Biochemist: The target is a prophage protein from Providencia, possibly just one domain of it: MKKHEKTTQLRLLDEAKEINEEIQSLMFPILTAVENEAESDTYFMLRAVSRLLKNQFIEFERIEGVMK

The starting binder is a 118-residue nanobody: EVQLVESGGGVVQPGRSLRLSCAASGFTLSDHIMHWVRQAPGKGLEWIGNIFRRGITFYNPSLKSLVTISRDDSTNTLYLQMNSLRAEDTAIYYCARLDPRDFTLLYWGKGTLVTVSS

This is the structural model for those sequences.
């Protein structure tokens, strides 16, 4: 893989990781706000989204490790 | 080592404004999403708001008109401006960095006490 192509791919990956982190940072206040107001179905689904976002971050880390 | 030091708390009269500071060392603030939280006596933690790496802010809807978060990257310092303070704003205020790689790891300062009393 050419040096410039690898550097571009790592930059694009870092941008994707940043979007993931931004979404995760909003899940904390969202879960806190709905914890006492939303019924179990809504709260449960939001917790599942939060778990998926954490799993996605881990997968981005794994991809990054292979590229380096 | 990561350190967060809050300051600017104290006793203030209702209706006044107060600006809290959070000095960060061991990392660059603009590389992370930073949060302000507070804990009133006998209550749980209440999220105040955050600031993204690029400076966009989000706030607890119940506090949105009363607070502003800002960051000075040249001094690596995070700020919380609070206006129209009320007795219910009495709390220990913390700045925090949440780590997405460690699902539960939080970096907190020691907090700064704000007492709103007439």
């Amino acid at each position: 893989m050419k040096k410039h192509e690898k550097t571009t791919q790592l930059r694009l990956l870092d941008e994707a990781k940043e979007i993931n982190e931004e979404i995760q940072s909003l899940m904390f206040p969202i879960l806190t706000a709905v914890e006492n107001e939303a019924e179990s179905d809504t709260y449960f689904m939001l917790r599942a989204v939060s778990r998926l976002l954490k799993n996605q971050f881990i997968e981005f880390e794994r991809i990054e490790g292979v590229m380096k | 080592e990561v350190q967060l030091v809050e300051s600017g708390g104290g006793v203030v009269q209702p209706g006044r404004s107060l600006r809290l500071s959070c000095a960060a060392s061991g990392f660059t603030l603009s590389d992370h999403i930073m949060h302000w939280v507070r804990q009133a006596p006998g209550k749980g933690l209440e999220w105040i708001g955050n600031i993204f790496r690029r400076g966009i802010t989000f706030y607890n809807p119940s506090l949105k008109s009363l607070v502003t978060i800002s960051r000075d990257d040249s001094t690596n310092t995070l700020y919380l401006q609070m206006n129209s303070l009320r007795a219910e704003d009495t709390a220990i205020y913390y700045c925090a960095r949440l780590d997405p790689r460690d699902f539960t790891l939080l970096y907190w300062g020691k907090g700064t006490l704000v007492t709103v009393s007439s």

Which site are we discussing?

Structural biologist: A helical surface of the target, with acidic E18, E21, E22 and E61, polar Q24, S25 and T32, basic K54, and hydrophobic L26, F28, P29, F57 and I58. Numbering runs sequentially along each chain, without an antibody scheme. All structures and binding effects here are inferred by computation, not measured.

Biochemist: Could you tell me whether R53Y tends to improve or spoil binding?

Structural biologist: It is predicted to do neither. This mutation replaces a positive charge with an aromatic ring in CDR2, but neither version docks convincingly, so there are no contacts to compare. The starting design remains the current lead.

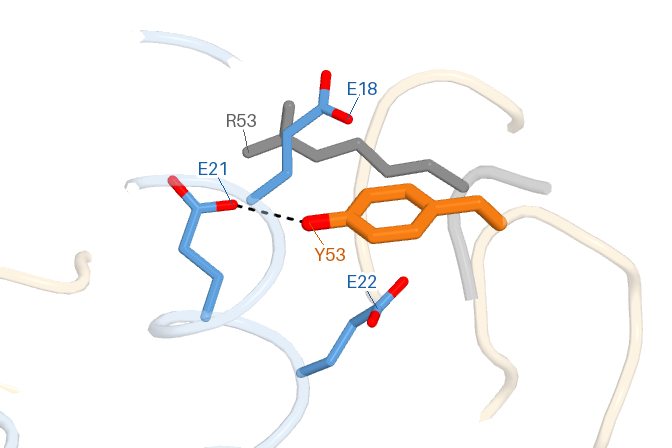
R53Y is shown with the old side chain in gray, the new one in orange, and target E18, E21 and E22 in blue. The close-ups each come from a single predicted structure, whose polar contacts are dashed; the text counts only contacts that most of the models share.

Biochemist: Is R54N+R101G something I'd regret ordering, binding-wise?

Structural biologist: Not really; predicted binding is about the same. CDR2 and CDR3 each lose an arginine, but the binder's placement stays uncertain, which tells us little about either position. Neither mutation is kept.

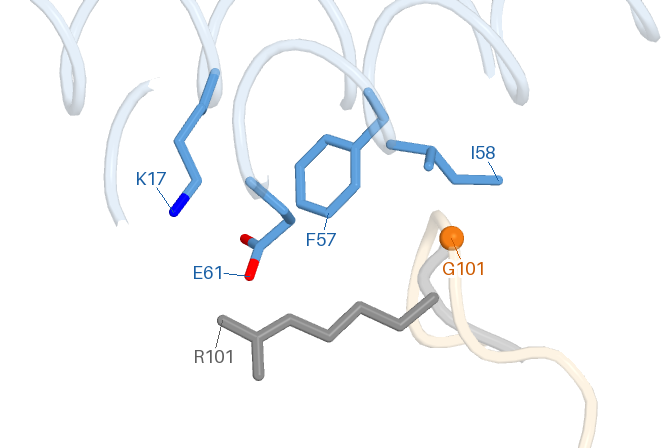
R101G is shown with target K17, F57, I58 and E61.

Biochemist: Quick sanity check on R53K+F103A: gain, loss, or wash?

Structural biologist: A predicted gain, and it becomes the current lead. A credible pose now emerges: K53 in CDR2 forms a salt bridge with target E21, and A103 in CDR3 rests against target K54. Lysine may suit the acidic patch, and removing the bulky ring may let CDR3 settle, but the credit can't be divided between them.

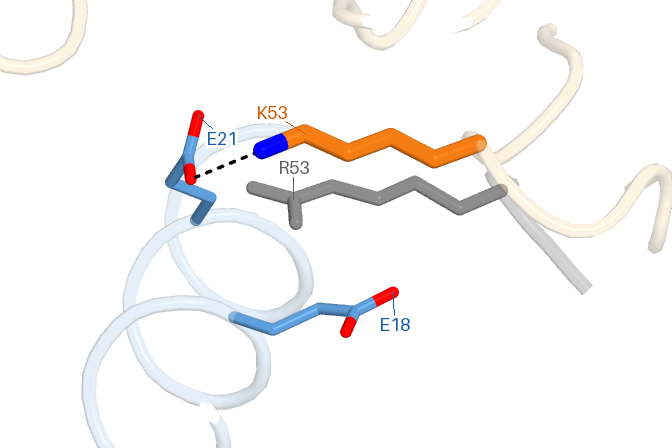
R53K is shown with target E18 and E21.

Biochemist: Would one anticipate D102L binding less well than the current lead?

Structural biologist: No; better binding is predicted, so it is kept. This CDR3 residue only grazes target K54, before and after. Elsewhere, binder H35 and L105 gain contact with target F28, and binder L98 with target E21. Any benefit may therefore be indirect, through how the loop sits.

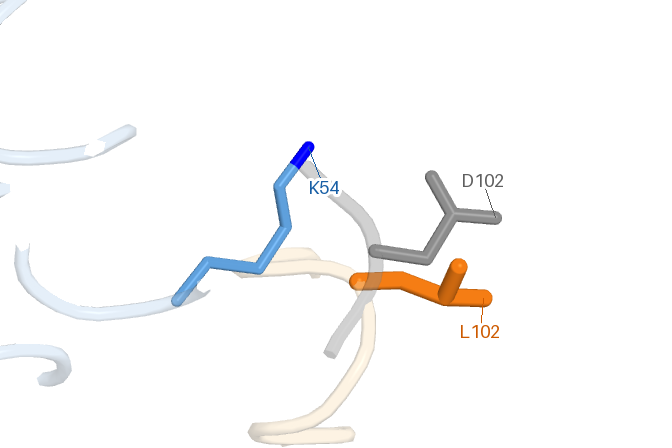
D102L is shown with target K54.

Biochemist: Does A103V tend to improve binding or spoil it?

Structural biologist: It is predicted to spoil it badly. Valine still meets target K54, but binder H35 and L98 lose target F28, and L98 also leaves target E21. The branched side chain probably needs more room than this spot offers, displacing its neighbours. Alanine stays.

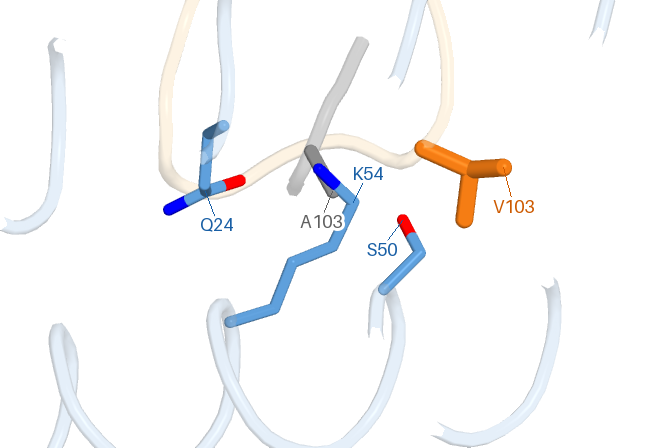
A103V is shown with target Q24, S50 and K54.

Biochemist: Would I regret ordering I33K?

Structural biologist: Probably; modelled binding gets worse. In CDR1, isoleucine lies against target E21, E22 and S25. Lysine keeps those contacts and adds salt bridges to target E18 and E21. However, among other shifts, binder K53 loses its bridge to E21, and binder L98 loses contact with it too. The new charge may simply compete for a partner already taken, so I33 stays.

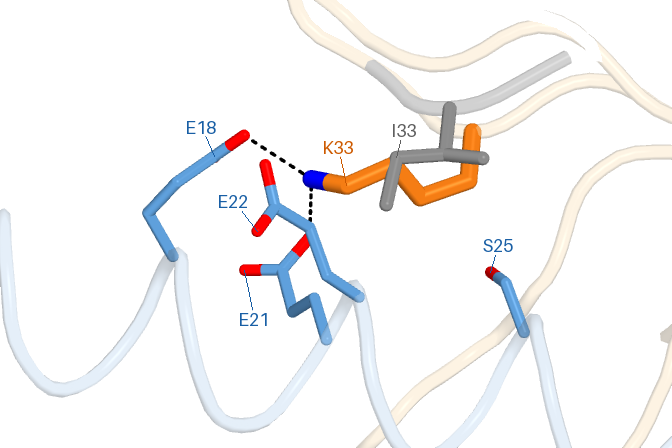
I33K is shown with target E18, E21, E22 and S25.

Biochemist: Quick check on H35Q: gain, loss, or wash?

Structural biologist: A predicted loss. The CDR1 histidine sits against target S25 and F28, whereas glutamine hydrogen-bonds to the S25 backbone. Framework V37 and L45 pick up target F28, but binder L98 loses it, binder F52 leaves target L26, and binder P100 loses its backbone hydrogen bond to target Q24. That looks like a poor trade, and histidine is retained.

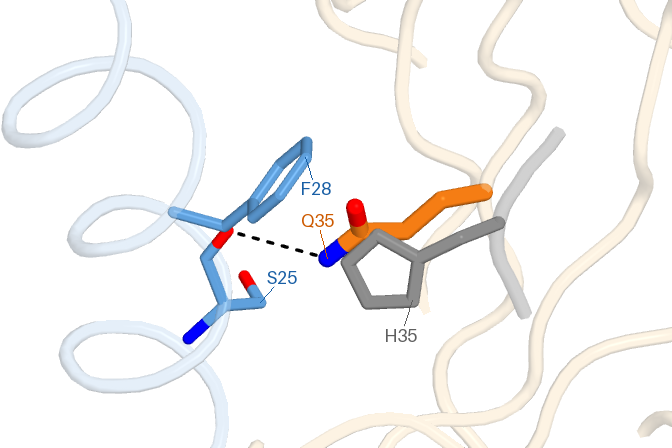
H35Q is shown with target S25 and F28.

Biochemist: Would you expect P100V to bind less well than the current lead?

Structural biologist: Yes, much weaker binding is predicted. This CDR3 proline contacts target E21 and F57 while its backbone hydrogen-bonds to target Q24. Valine keeps the packing but loses the bond, and binder H35 and L98 lose target F28 and E21, respectively. Proline's ring plausibly holds the loop in shape, and it stays.

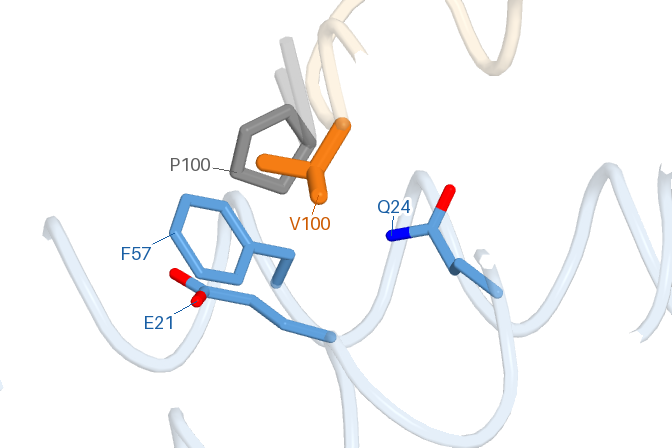
P100V is shown with target E21, Q24 and F57.

Biochemist: Could you say whether A103I improves or spoils binding?

Structural biologist: It spoils it severely in the predictions and is dropped. Where alanine nestles against target K54, isoleucine hardly reaches it. Binder H35, F52 and R101 also lose their packing against target F28, L26 and E61, respectively. A larger residue making less contact suggests the loop is being pushed out of place.

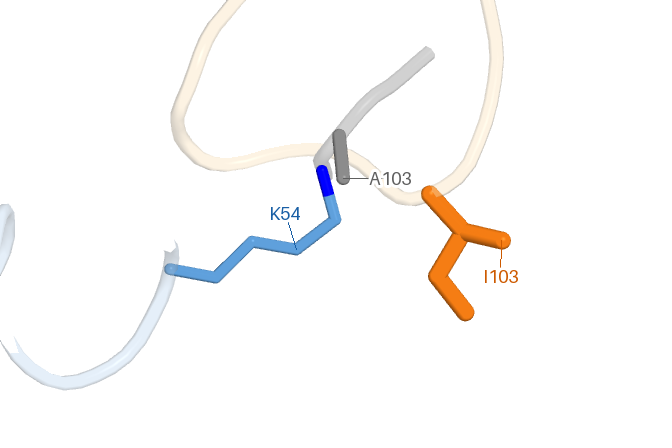
A103I is shown with target K54, with the old binder superimposed on the new pose.

Biochemist: Is L105W an order I'd regret?

Structural biologist: Probably; computed binding weakens. Either residue at this CDR3 position touches target F28, but with tryptophan, binder H35 and L98 lose that ring and binder F52 loses target L26. The large indole may crowd a surface that several side chains share. Leucine stays.

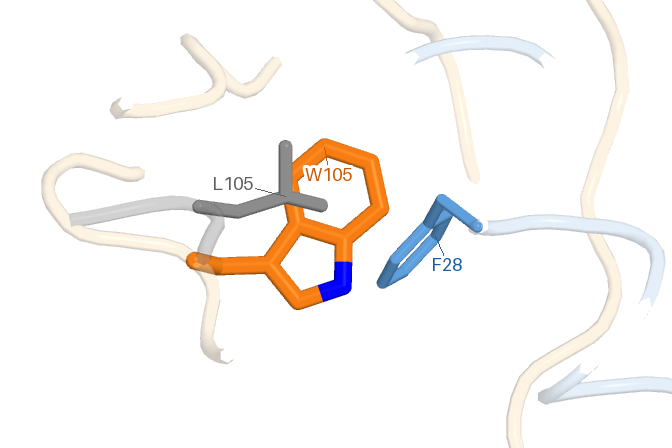
L105W is shown with target F28.

Biochemist: And L98W: gain, loss, or wash?

Structural biologist: A predicted gain, making this variant the current lead. In CDR3, leucine contacts target E21, S25 and F28, while tryptophan covers target Q24, S25 and F28. Its broad, flat ring may fit this stretch of helix better, enough to outweigh binder H35 losing target F28.

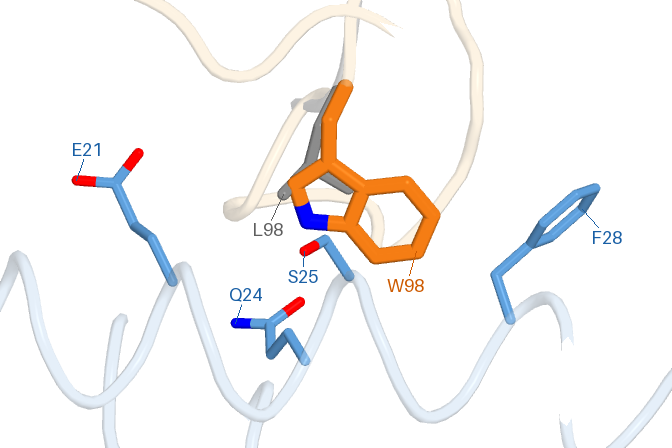
L98W is shown with target E21, Q24, S25 and F28.

Biochemist: Is the I33V variant expected to bind less well than the current lead?

Structural biologist: Yes, weaker binding is predicted. Isoleucine spans target E21, E22 and S25, but valine, a carbon shorter, reaches only S25. Even glutamates offer hydrocarbon stems to pack against, and isoleucine seems to have the length to use them. It stays.

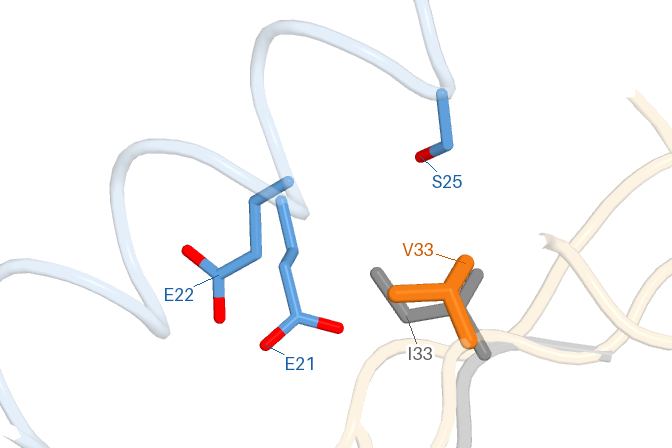
I33V is shown with target E21, E22 and S25.

Biochemist: I'd like to know whether H35Y+F52H tends to improve or spoil binding.

Structural biologist: The pair is predicted to spoil it and isn't kept. Y35 retains histidine's contact with target S25, adds a hydrogen bond to its backbone and reaches target F28. In CDR2, H52 keeps phenylalanine's contact with target E22 but loses target L26. Binder I33 and W98 also lose target E22 and S25, respectively. Lost packing may outweigh the additions, though neither mutation can be blamed alone.

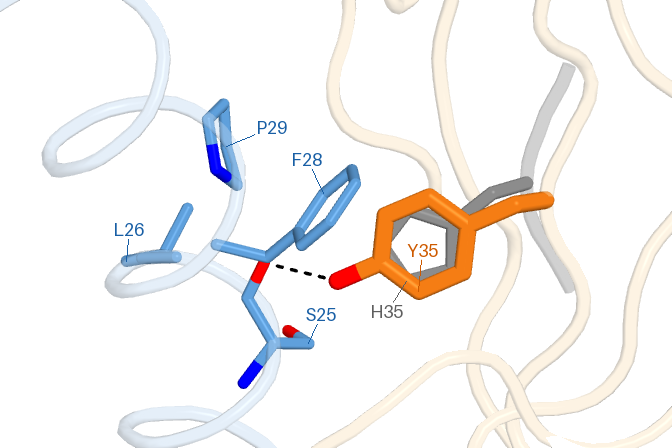
H35Y is shown with target S25, L26, F28 and P29.

Biochemist: Would I regret ordering F52Y?

Structural biologist: Probably; predicted binding gets worse. Tyrosine stays against target E22 and hydrogen-bonds to its backbone, but gives up target L26. Phenylalanine's hydrophobic contact appears to be worth more than the new polar one, so it remains.

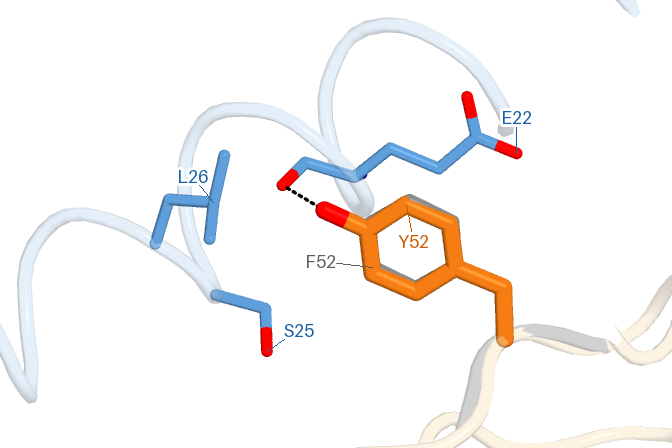
F52Y is shown with target E22, S25 and L26.

Biochemist: Sanity check on R101T: gain, loss, or wash?

Structural biologist: A wash, as modelled. The CDR3 arginine lies along target F57 and E61 and forms a salt bridge with the latter, while threonine merely skims target K54, F57, I58 and E61. The contacts don't explain why that costs so little. The current lead is unchanged.

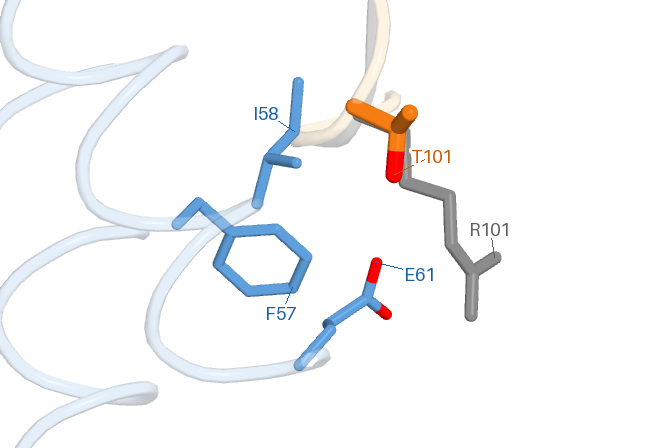
R101T is shown with target F57, I58 and E61.

Biochemist: Would you expect L102D to bind less well than the current lead?

Structural biologist: No, comparable binding is expected. Both residues only brush target K54. This reverses a mutation that gave a predicted gain earlier, before binder W98 was present, so its value may depend on the background, though the contacts leave that unresolved. Leucine is carried forward.

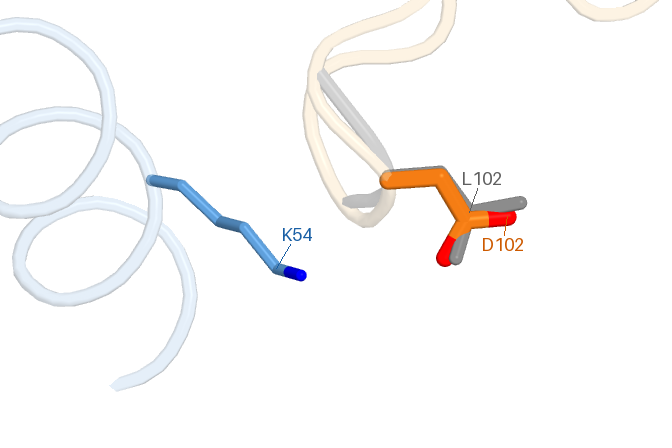
L102D is shown with target K54.

Biochemist: Does R54V tend to improve or spoil binding?

Structural biologist: It seems to do neither in the predictions. Binder R54 in CDR2 forms a salt bridge with target E18, which valine scarcely contacts. That bridge may add little, perhaps because water competes for both charges. The current lead keeps its arginine.

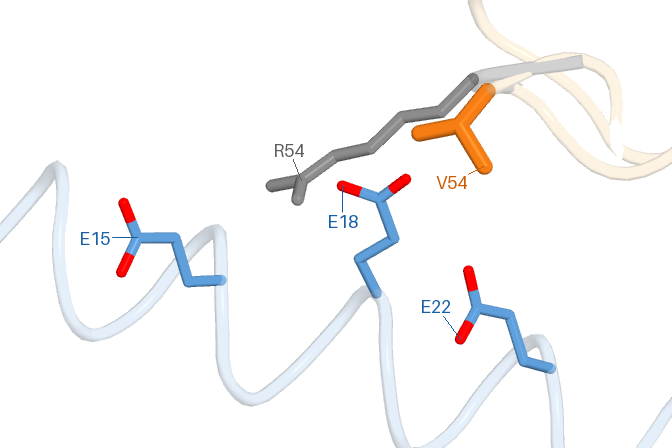
R54V is shown with target E15, E18 and E22.

Biochemist: Is A103L+L105A something I'd regret ordering?

Structural biologist: Probably; predicted binding is far worse, and the pair is dropped. L103 has only glancing contact with target K54, and A105 gives up target F28 without finding another steady partner. Binder V37 and L106 reach F28 instead, but binder P100 loses target E21 and its hydrogen bond to target Q24, and binder R101 leaves target F57. This fits crowding at 103, although trimming 105 may contribute too.

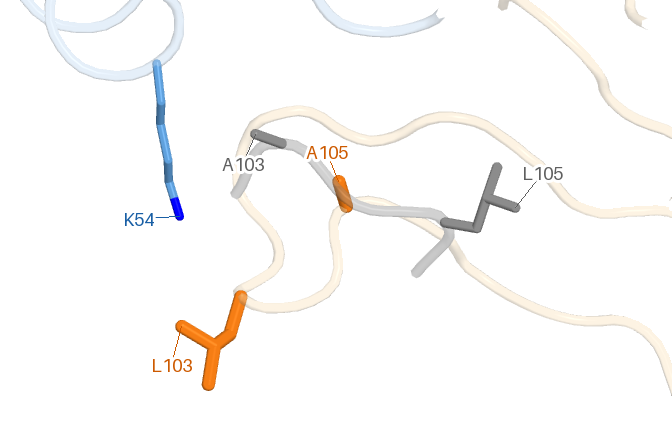
A103L+L105A is shown with target K54, with the old binder superimposed on the new pose.

Biochemist: Quick check on P100T: gain, loss, or wash?

Structural biologist: A predicted loss. Threonine preserves contact with target E21 and F57 and adds a hydrogen bond to E21, but the backbone bond to target Q24 disappears, as with valine. Binder W47, R101 and A103 also lose packing against target F28, E61 and K54, respectively. Loop shape again seems to matter, and proline stays.

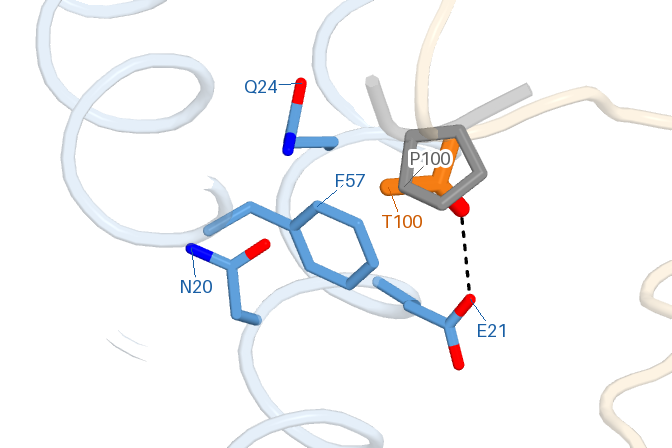
P100T is shown with target N20, E21, Q24 and F57.

Biochemist: Which variant comes out best overall?

Structural biologist: The one carrying R53K+L98W+D102L+F103A. It is predicted to bind far better than the start, with moderate confidence in the modelled interface. Its sequence is: EVQLVESGGGVVQPGRSLRLSCAASGFTLSDHIMHWVRQAPGKGLEWIGNIFKRGITFYNPSLKSLVTISRDDSTNTLYLQMNSLRAEDTAIYYCARWDPRLATLLYWGKGTLVTVSS

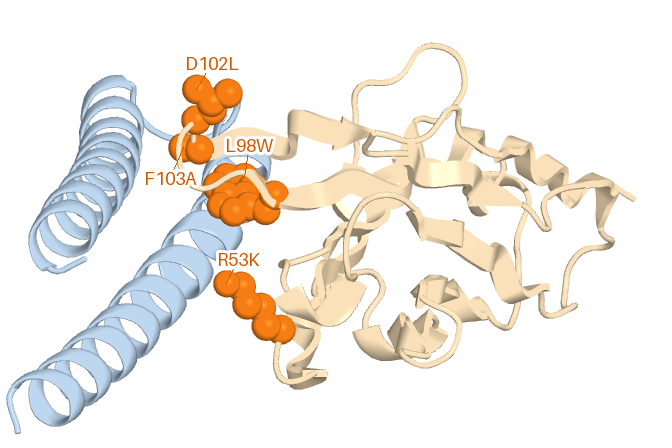
The whole final complex is shown with the target in pale blue, the binder in pale orange, and side chains that differ from the start as orange spheres.

Biochemist: So what does this target want from a binder?

Structural biologist: The predictions favor well-fitted, mostly hydrophobic packing along the target helix from E21 to P29. On the binder, that means tryptophan at 98 over target Q24, S25 and F28, isoleucine at 33 reaching target E21 and E22, phenylalanine at 52 against target L26, and a medium-sized leucine at 105 beside target F28. Histidine is preferred over glutamine at binder 35. Framework W47 meets target F28 and P29, and binder F58 meets target L26, though neither is varied here.

In CDR3, they favor proline at 100, with its backbone bond to target Q24, and a small alanine at 103 against target K54. Binder K53 pairs with target E21, although its benefit is never isolated. Binder positions 54, 101 and 102 look more tolerant in the final background.

They argue against bulk at binder 103 or 105, replacing P100, and shortening I33 or making it a lysine. They also discourage trading established packing for an extra hydrogen bond or salt bridge: variants at binder 33, 35, 52 and 100 gain such bonds and are still predicted to bind less well.